The target is a DUF1330 domain-containing protein from Pseudomonadota; the sequence here may be just one domain of it. The binder is a 126-residue nanobody with three binding loops, CDR1, CDR2 and CDR3.

Target sequence: MSPPRCYMIIIARLGDRQRFLDGYARAVPPLVEKFGGRYVIRGSGGRFLEGGWCDNPSALVSEWPSKAAALAFWNSPEYAEAKKLREGAGDFQVLLIEAA

Starting nanobody: EVQLVESGGGLVQAGGSLRLFCAASGFTFKNYPIAWLRQAPGKRREWVADIGSLGSTEYADSVKDRFTISRDNAKNTVSLQMNSLKPEDTAIYFCARSHDDYLFRNLGRVSAYAYWGQGTQVTVSS

Computed backbone of the complex, before any changes:
Amino acid sequence: MSPPRCYMIIIARLGDRQRFLDGYARAVPPLVEKFGGRYVIRGSGGRFLEGGWCDNPSALVSEWPSKAAALAFWNSPEYAEAKKLREGAGDFQVLLIEAA
Amino acid sequence: EVQLVESGGGLVQAGGSLRLFCAASGFTFKNYPIAWLRQAPGKRREWVADIGSLGSTEYADSVKDRFTISRDNAKNTVSLQMNSLKPEDTAIYFCARSHDDYLFRNLGRVSAYAYWGQGTQVTVSS
């Protein structure tokens, strides 16, 4: 029996969109693939219907074969370097959650 | 309509150089990553290099340190300088633009690209 799928959900208000796209957003997808994840939602120009904290948020959801795989990516030295590329590019909320 | 037109291909001896050009029109050029991809005889298309909207570059391991991609946003052009050419570099070379929704697509994958030119042939003799 396989462990439950795990999802990493990012909601972001981007400040410098082109810098984010040319830096962090280019660096991370190869790492997600390396650690066994895949993107299932990639969206911009979102709208909070209630409880929001910004206009036009971006949202990103990646799916992982397990919580352990998602955390291996998150805690990797490669991701630590890539994460620096989003410093100053916006505000981010990151949630990791297992499916039932 | 999005258009990409490649030029500069030809026949060259091993160790030689070529410069490819891609003229783009029909979209806001400066906002999109552009790539060079190639297809060798009997093989699938493969990504060679890409350049981001702000000029960041990535290269396939097989061409790193020999090929240089650059863009000129004022002229809507991308070029590929190819040095130290090998017979293995023989292929049709394509210029391609990413999908509109390229956020977090792996630009090192053929599937990241939605619009393609017709290609230009590069042949490297041994």

The site spans a helical stretch of the target from Arg17 to Glu33, strand residues including Tyr39, Arg42 and Leu60, and the loop residue Ser44. It mixes hydrophobic side chains with charges of both signs. Numbering is sequential along each chain and follows no antibody scheme.

The structures and binding outcomes below are all computed predictions, with no measurements behind them. Each trial alters the best design so far, called the incumbent, and is compared with it.

## Trial 1: Positions 104 and 107

In the binder's CDR3, phenylalanine 104 and leucine 107 both change to tryptophan. The starting design has no reliable placement on the target, so their contacts are unknown. How does the pair affect predicted binding?

Unfavourably: predicted binding suffers, and the start remains the incumbent. The variant cannot be placed reliably either, so no contacts explain the result.

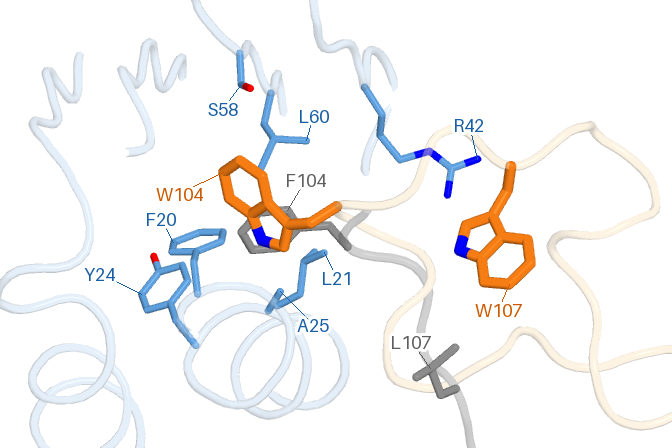
Phenylalanine 104 and leucine 107 to tryptophan, with old side chains in gray, new ones in orange, and target residues including Phe20, Tyr24 and Leu60 in blue. These views use one predicted model apiece and draw its polar contacts as dashes; only those that persist from model to model count as bonds in the text.

## Trial 2: Positions 100 and 102

Aspartate 100 to glutamate and tyrosine 102 to tryptophan enlarge two CDR3 residues whose partners are undetermined. Is this variant a gain, a loss or neutral?

It is a predicted loss, and neither change is kept. Its position on the target remains uncertain, as does the cause.

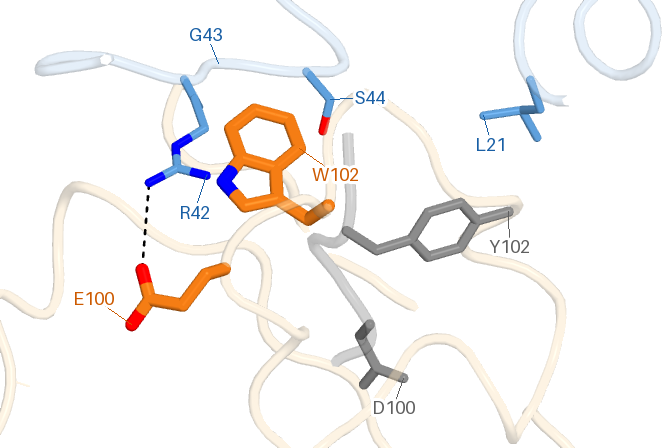
Aspartate 100 to glutamate and tyrosine 102 to tryptophan, with the target's Leu21, Arg42, Gly43 and Ser44.

## Trial 3: Position 56

Serine 56 to threonine adds a methyl group to a CDR2 residue with no established contacts. Should it go into an affinity-maturation round?

No; it is predicted to undermine binding and is dropped. A branched side chain may suit the loop less well, but there is no trustworthy complex in which to check.

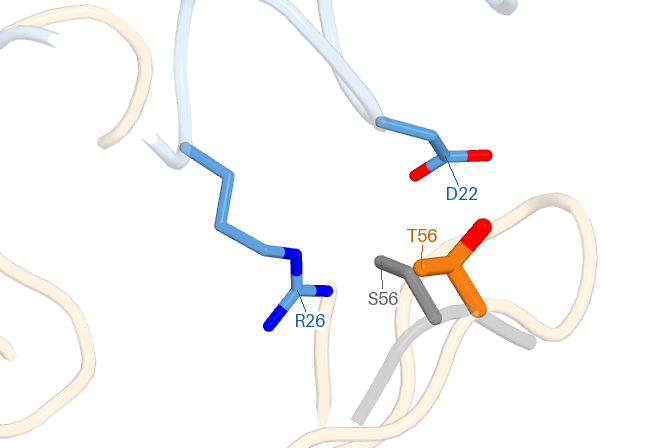
Serine 56 to threonine, with the target's Asp22 and Arg26.

## Trial 4: Position 50

Aspartate 50 to tryptophan replaces a small CDR2 acid, its partners also unknown, with a large aromatic. Is this an upgrade over the incumbent?

No, it is a predicted downgrade, and the start stays. Without a dependable arrangement, lost charge and added bulk cannot be told apart as causes.

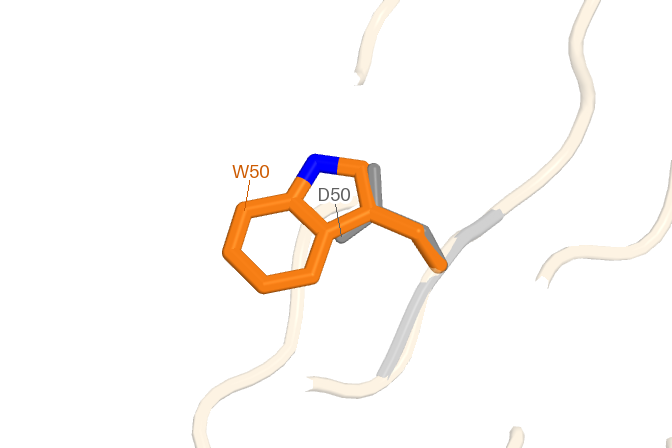
Aspartate 50 to tryptophan, with the old binder laid onto the new pose and no target residue near enough to draw.

## Trial 5: Position 105

Arginine 105 to tyrosine puts a neutral ring in place of a positive CDR3 side chain whose contacts are unresolved. Does this tighten or loosen the modelled complex?

It tightens the modelled complex greatly, and the variant becomes the incumbent. The nanobody now takes a definite position, with its Tyr105 resting against the target's Arg42. The old arginine probably repelled that like charge, whereas an aromatic ring can lie comfortably against an arginine side chain.

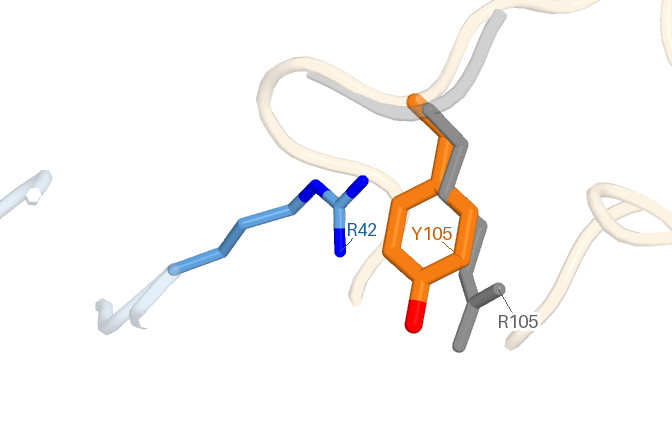
Arginine 105 to tyrosine, with the target's Arg42.

## Trial 6: Positions 105 and 109

The changes are tyrosine 105 to arginine and arginine 109 to histidine, both in CDR3. In the incumbent, Tyr105 lies against the target's Arg42, and Arg109 forms a salt bridge with the target's Glu33. What is the expected effect on binding?

It is very unfavourable in the model, so the incumbent stands. The well-defined placement disappears. Restoring arginine plausibly restores the repulsion, and histidine, shorter and mostly uncharged, is a poor substitute in a salt bridge.

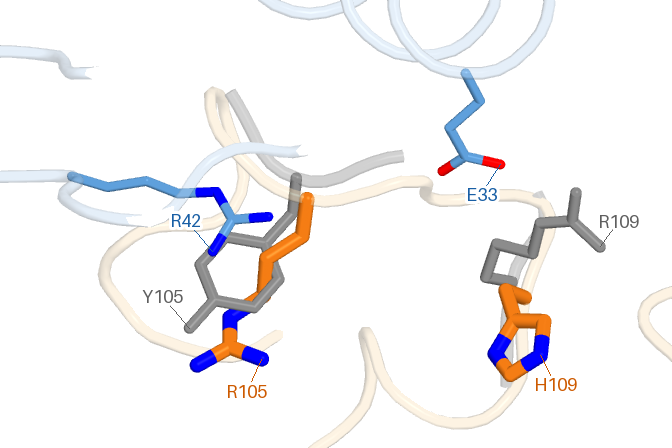
Tyrosine 105 to arginine and arginine 109 to histidine, overlaid on the earlier pose, with the target's Glu33 and Arg42.

## Trial 7: Position 102

Tyrosine 102 to glutamate alters a CDR3 residue that sits against the target's Leu21. Does this count as a gain, a loss or neutral?

It is a large predicted loss, so Tyr102 stays. The variant finds no convincing position. Glutamate probably cannot cover the leucine as a ring does, and burying its charge would be costly. Being aromatic may not suffice, however, since tryptophan here belongs to the losing pair in trial 2.

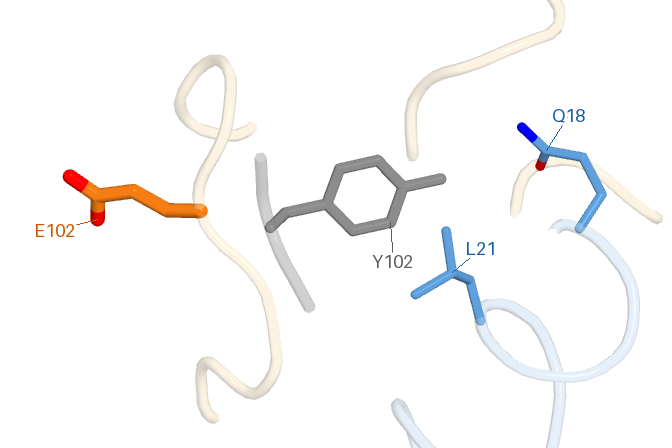
Tyrosine 102 to glutamate, with the target's Gln18 and Leu21.

## Trial 8: Positions 33, 106 and 109

This trial combines proline 33 to aspartate, asparagine 106 to tryptophan and arginine 109 to alanine. Pro33, in CDR1, makes no consistent target contact. In CDR3, Asn106 touches the target's Pro30 and hydrogen-bonds to its Glu33, the acid that also pairs with the binder's Arg109. Should these changes go forward for maturation?

No; they are predicted to undermine binding severely. No clear complex emerges. Removing both polar links to the target's Glu33 is a likely cause, though replacing proline could also reshape CDR1.

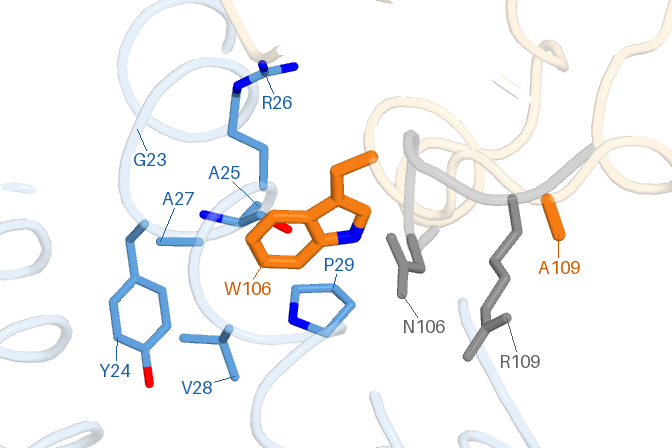
Asparagine 106 to tryptophan and arginine 109 to alanine, overlaid on the earlier pose, with target residues Gly23 through Pro29.

## Trial 9: Positions 58, 102 and 109

Glutamate 58 to glutamine in CDR2 accompanies tyrosine 102 to tryptophan and arginine 109 to histidine in CDR3. The old residues respectively graze the target's Arg26, cover its Leu21 and pair with its Glu33. Is the combination an upgrade?

No, it is a steep predicted downgrade and is discarded. Its placement is unreliable. The broken salt bridge or the larger ring could be responsible, but neither is tested alone.

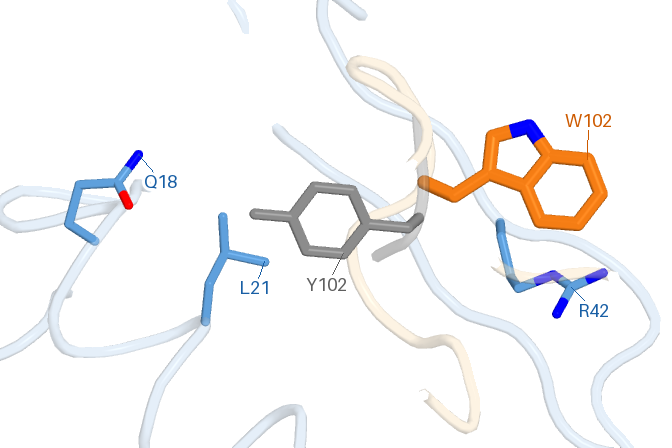
Tyrosine 102 to tryptophan, with the target's Gln18, Leu21 and Arg42.

## Trial 10: Positions 54 and 101

Leucine 54 in CDR2 and aspartate 101 in CDR3 both change to threonine. Leu54 nestles against the target's Gln18, Arg19 and Asp22, with a backbone hydrogen bond to the last. Asp101 forms a salt bridge with the target's Arg17 and hydrogen-bonds to its Ser44. Does the modelled complex tighten or loosen?

It loosens greatly in the model, and the incumbent holds. New contacts cannot be assigned. Threonine offers less hydrophobic surface than leucine and lacks aspartate's charge, so either change may contribute.

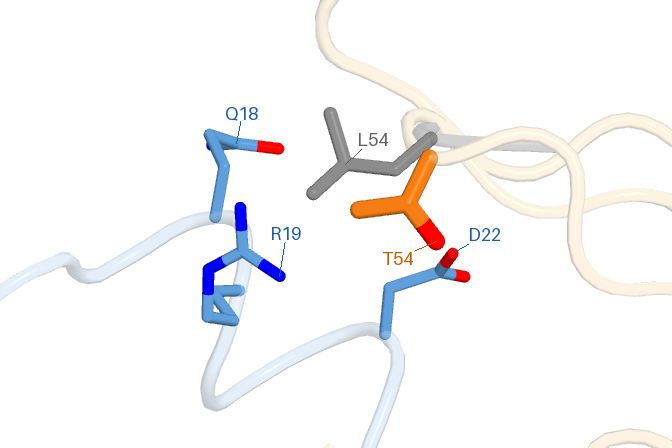
Leucine 54 to threonine, overlaid on the earlier pose, with the target's Gln18, Arg19 and Asp22.

## Trial 11: Positions 54, 103 and 109

Here the changes are leucine 54 to lysine, leucine 103 to glutamate and arginine 109 to tyrosine. CDR2's Leu54 meets the target's Gln18, Arg19 and Asp22. In CDR3, Leu103 fits against the target's Phe20, Leu21 and Leu60, while Arg109 pairs with its Glu33. How does predicted binding respond?

Predicted binding suffers badly, and none of the changes is kept. The model settles on no arrangement. Plausible reasons include an acid in a hydrophobic patch, a lysine near the target's positive Arg19, and the missing salt bridge.

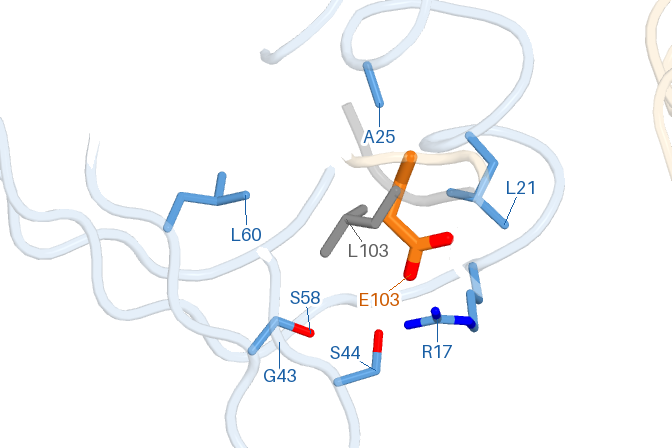
Leucine 103 to glutamate, overlaid on the earlier pose, with target residues including Arg17, Leu21 and Leu60.

## Trial 12: Positions 52 and 106

Glycine 52 to alanine alters a CDR2 residue that brushes the target's Asp22 and Arg26. Asparagine 106 to aspartate alters the CDR3 residue that touches the target's Pro30 and hydrogen-bonds to its Glu33. Is this a gain, a loss or neutral?

It is a heavy predicted loss, leaving the incumbent in place. The variant has no dependable position. Aspartate probably repels the target's Glu33, and alanine may crowd CDR2, but their shares are unknown.

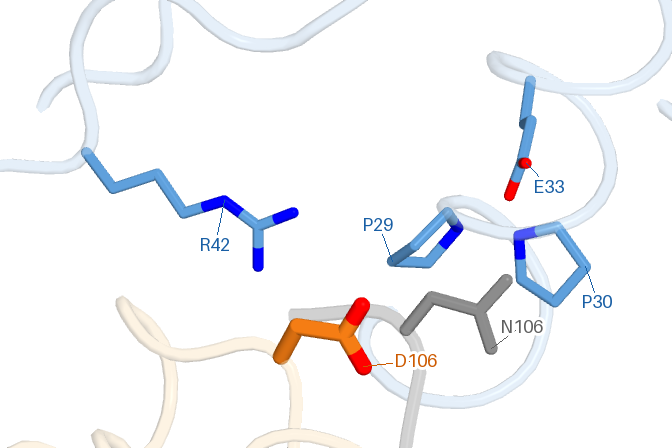
Asparagine 106 to aspartate, with the target's Pro29, Pro30, Glu33 and Arg42.

## Trial 13: Positions 31 and 98

Asparagine 31 to glutamate in CDR1 comes with serine 98 to threonine in CDR3. Asn31 only skims the target's Gln18, and Ser98 has no lasting target contact. Do these belong in a maturation round?

Yes; together they are predicted to boost binding, and both enter the new incumbent. The binder's Glu31 still only skims the target's Gln18, and Thr98 gains no steady partner, so the contacts do not explain the improvement.

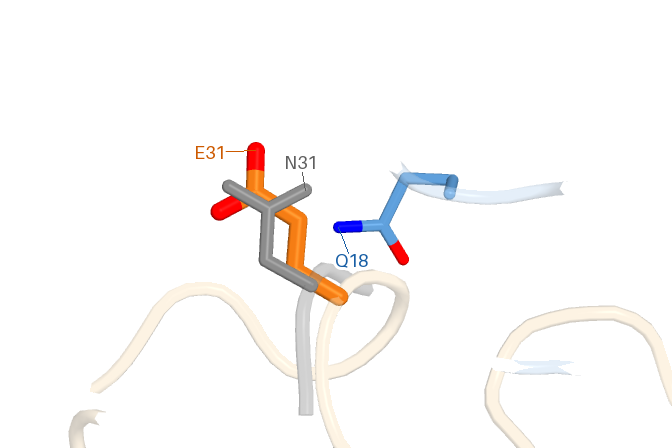
Asparagine 31 to glutamate, with the target's Gln18.

## Trial 14: Positions 31, 53 and 106

Glutamate 31 to arginine, serine 53 to asparagine and asparagine 106 to histidine alter CDR1, CDR2 and CDR3 respectively. Glu31 grazes the target's Gln18. Ser53 hydrogen-bonds to that glutamine and, through its backbone, to the target's Asp22. Asn106 meets the target's Pro30 and hydrogen-bonds to its Glu33. Is this set an upgrade?

Yes, it is a predicted upgrade and becomes the incumbent. Arg31 now lies against the target's Gln18. Asn53 keeps serine's bonds, adds one to the backbone of that glutamine and presses against the target's Asp22. His106 retains asparagine's contacts and reaches the target's Pro29. Elsewhere, the binder's Gly55 gains a backbone hydrogen bond to the target's Asp22, while the binder's Leu103 loses touch with the target's Leu60. A closer fit along the helical stretch probably outweighs that loss, though no single change can take the credit.

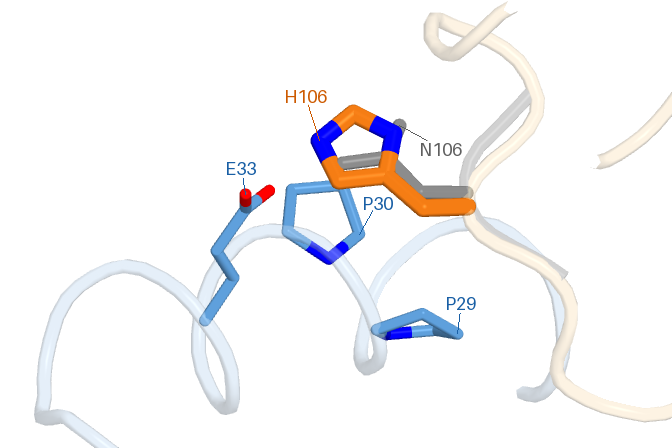
Asparagine 106 to histidine, with the target's Pro29, Pro30 and Glu33.

## Trial 15: Positions 101 and 103

In CDR3, aspartate 101 and leucine 103 both change to glutamine. Asp101 pairs with the target's Arg17 and hydrogen-bonds to its Ser44, and Leu103 leans on the target's Phe20 and Leu21. Is the computed complex tighter or looser?

The computed complex is far looser, so both changes are dropped. No reliable placement remains. Glutamine likely serves neither role, lacking the charge for a salt bridge and being too polar for the hydrophobic patch.

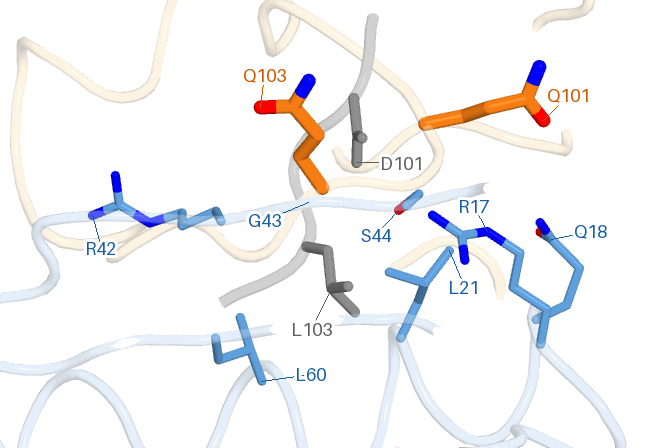
Aspartate 101 and leucine 103 to glutamine, overlaid on the earlier pose, with target residues including Arg17, Leu21 and Ser44.

## Trial 16: Positions 55 and 104

Glycine 55 to glutamine in CDR2 accompanies phenylalanine 104 to aspartate in CDR3. Gly55 makes a backbone hydrogen bond to the target's Asp22. Phe104 sits among the target's Phe20, Tyr24, Ala25, Val28, Pro29, Tyr39 and Leu60, with a backbone hydrogen bond to its Arg42. What effect on binding is expected?

A strongly unfavourable one is predicted, and the incumbent is retained. The variant cannot be positioned with confidence. Trading a ring for a small acid in a hydrophobic pocket is the likeliest cause, although losing glycine's flexibility may also matter.

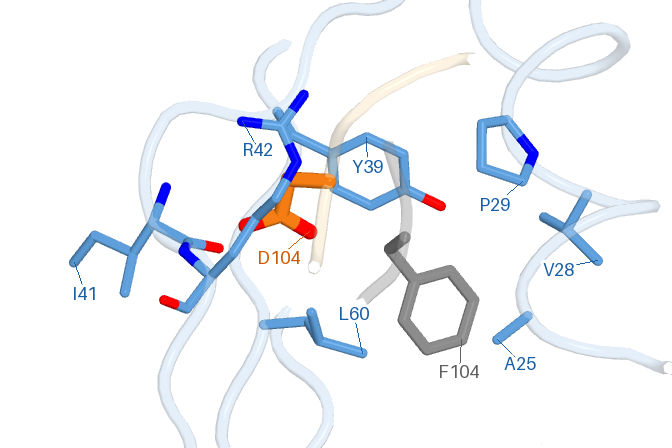
Phenylalanine 104 to aspartate, overlaid on the earlier pose, with target residues including Val28, Tyr39 and Leu60.

## The resulting design

The best design overall comes from trial 14 and is predicted to bind far better than the start. It carries Tyr105 from trial 5, Thr98 from trial 13, and Arg31, Asn53 and His106 from trial 14.

Final nanobody: EVQLVESGGGLVQAGGSLRLFCAASGFTFKRYPIAWLRQAPGKRREWVADIGNLGSTEYADSVKDRFTISRDNAKNTVSLQMNSLKPEDTAIYFCARTHDDYLFYHLGRVSAYAYWGQGTQVTVSS

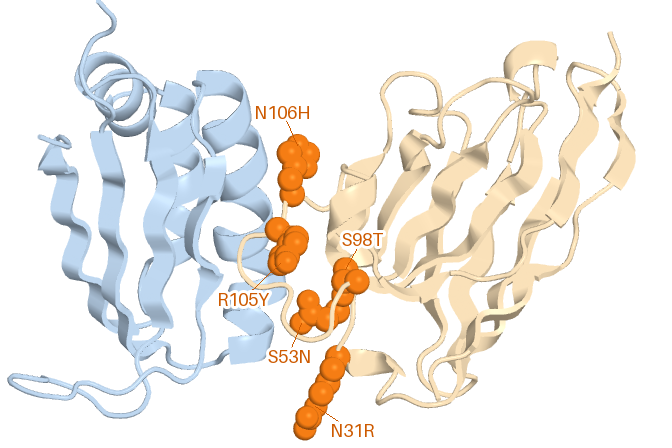
The whole final complex, with the target in pale blue, the binder in pale orange and side chains that differ from the start as orange spheres.

## What this target wants

The predictions favour a hydrophobic centre in CDR3. The binder's Phe104 fills the pocket between helical and strand residues, while Tyr102 and Leu103 cover the target's Leu21. The clearest isolated gain comes from tyrosine in place of arginine at binder position 105, facing the target's Arg42.

Around that centre, the favoured design matches charges: binder Asp101 with target Arg17, binder Asp50 with target Arg26, and binder Arg109 with target Glu33. Binder position 106 appears to suit a modestly sized hydrogen-bond donor, histidine or asparagine. In CDR2, Asn53, Leu54, Gly55 and Ser56 offer backbone hydrogen bonds to the target's Asp22, with the leucine adding packing. Binder position 31 seems tolerant, since both charges occur in improved variants.

The predictions argue against acids at binder positions 102 to 104, like charges facing the target's Arg42 or Glu33, and giving up the salt bridges. Every variant that adds tryptophan also fares worse, as does threonine at binder position 56. Many of these cautions rest on combined changes, so they are less certain than the single-change results at positions 102 and 105.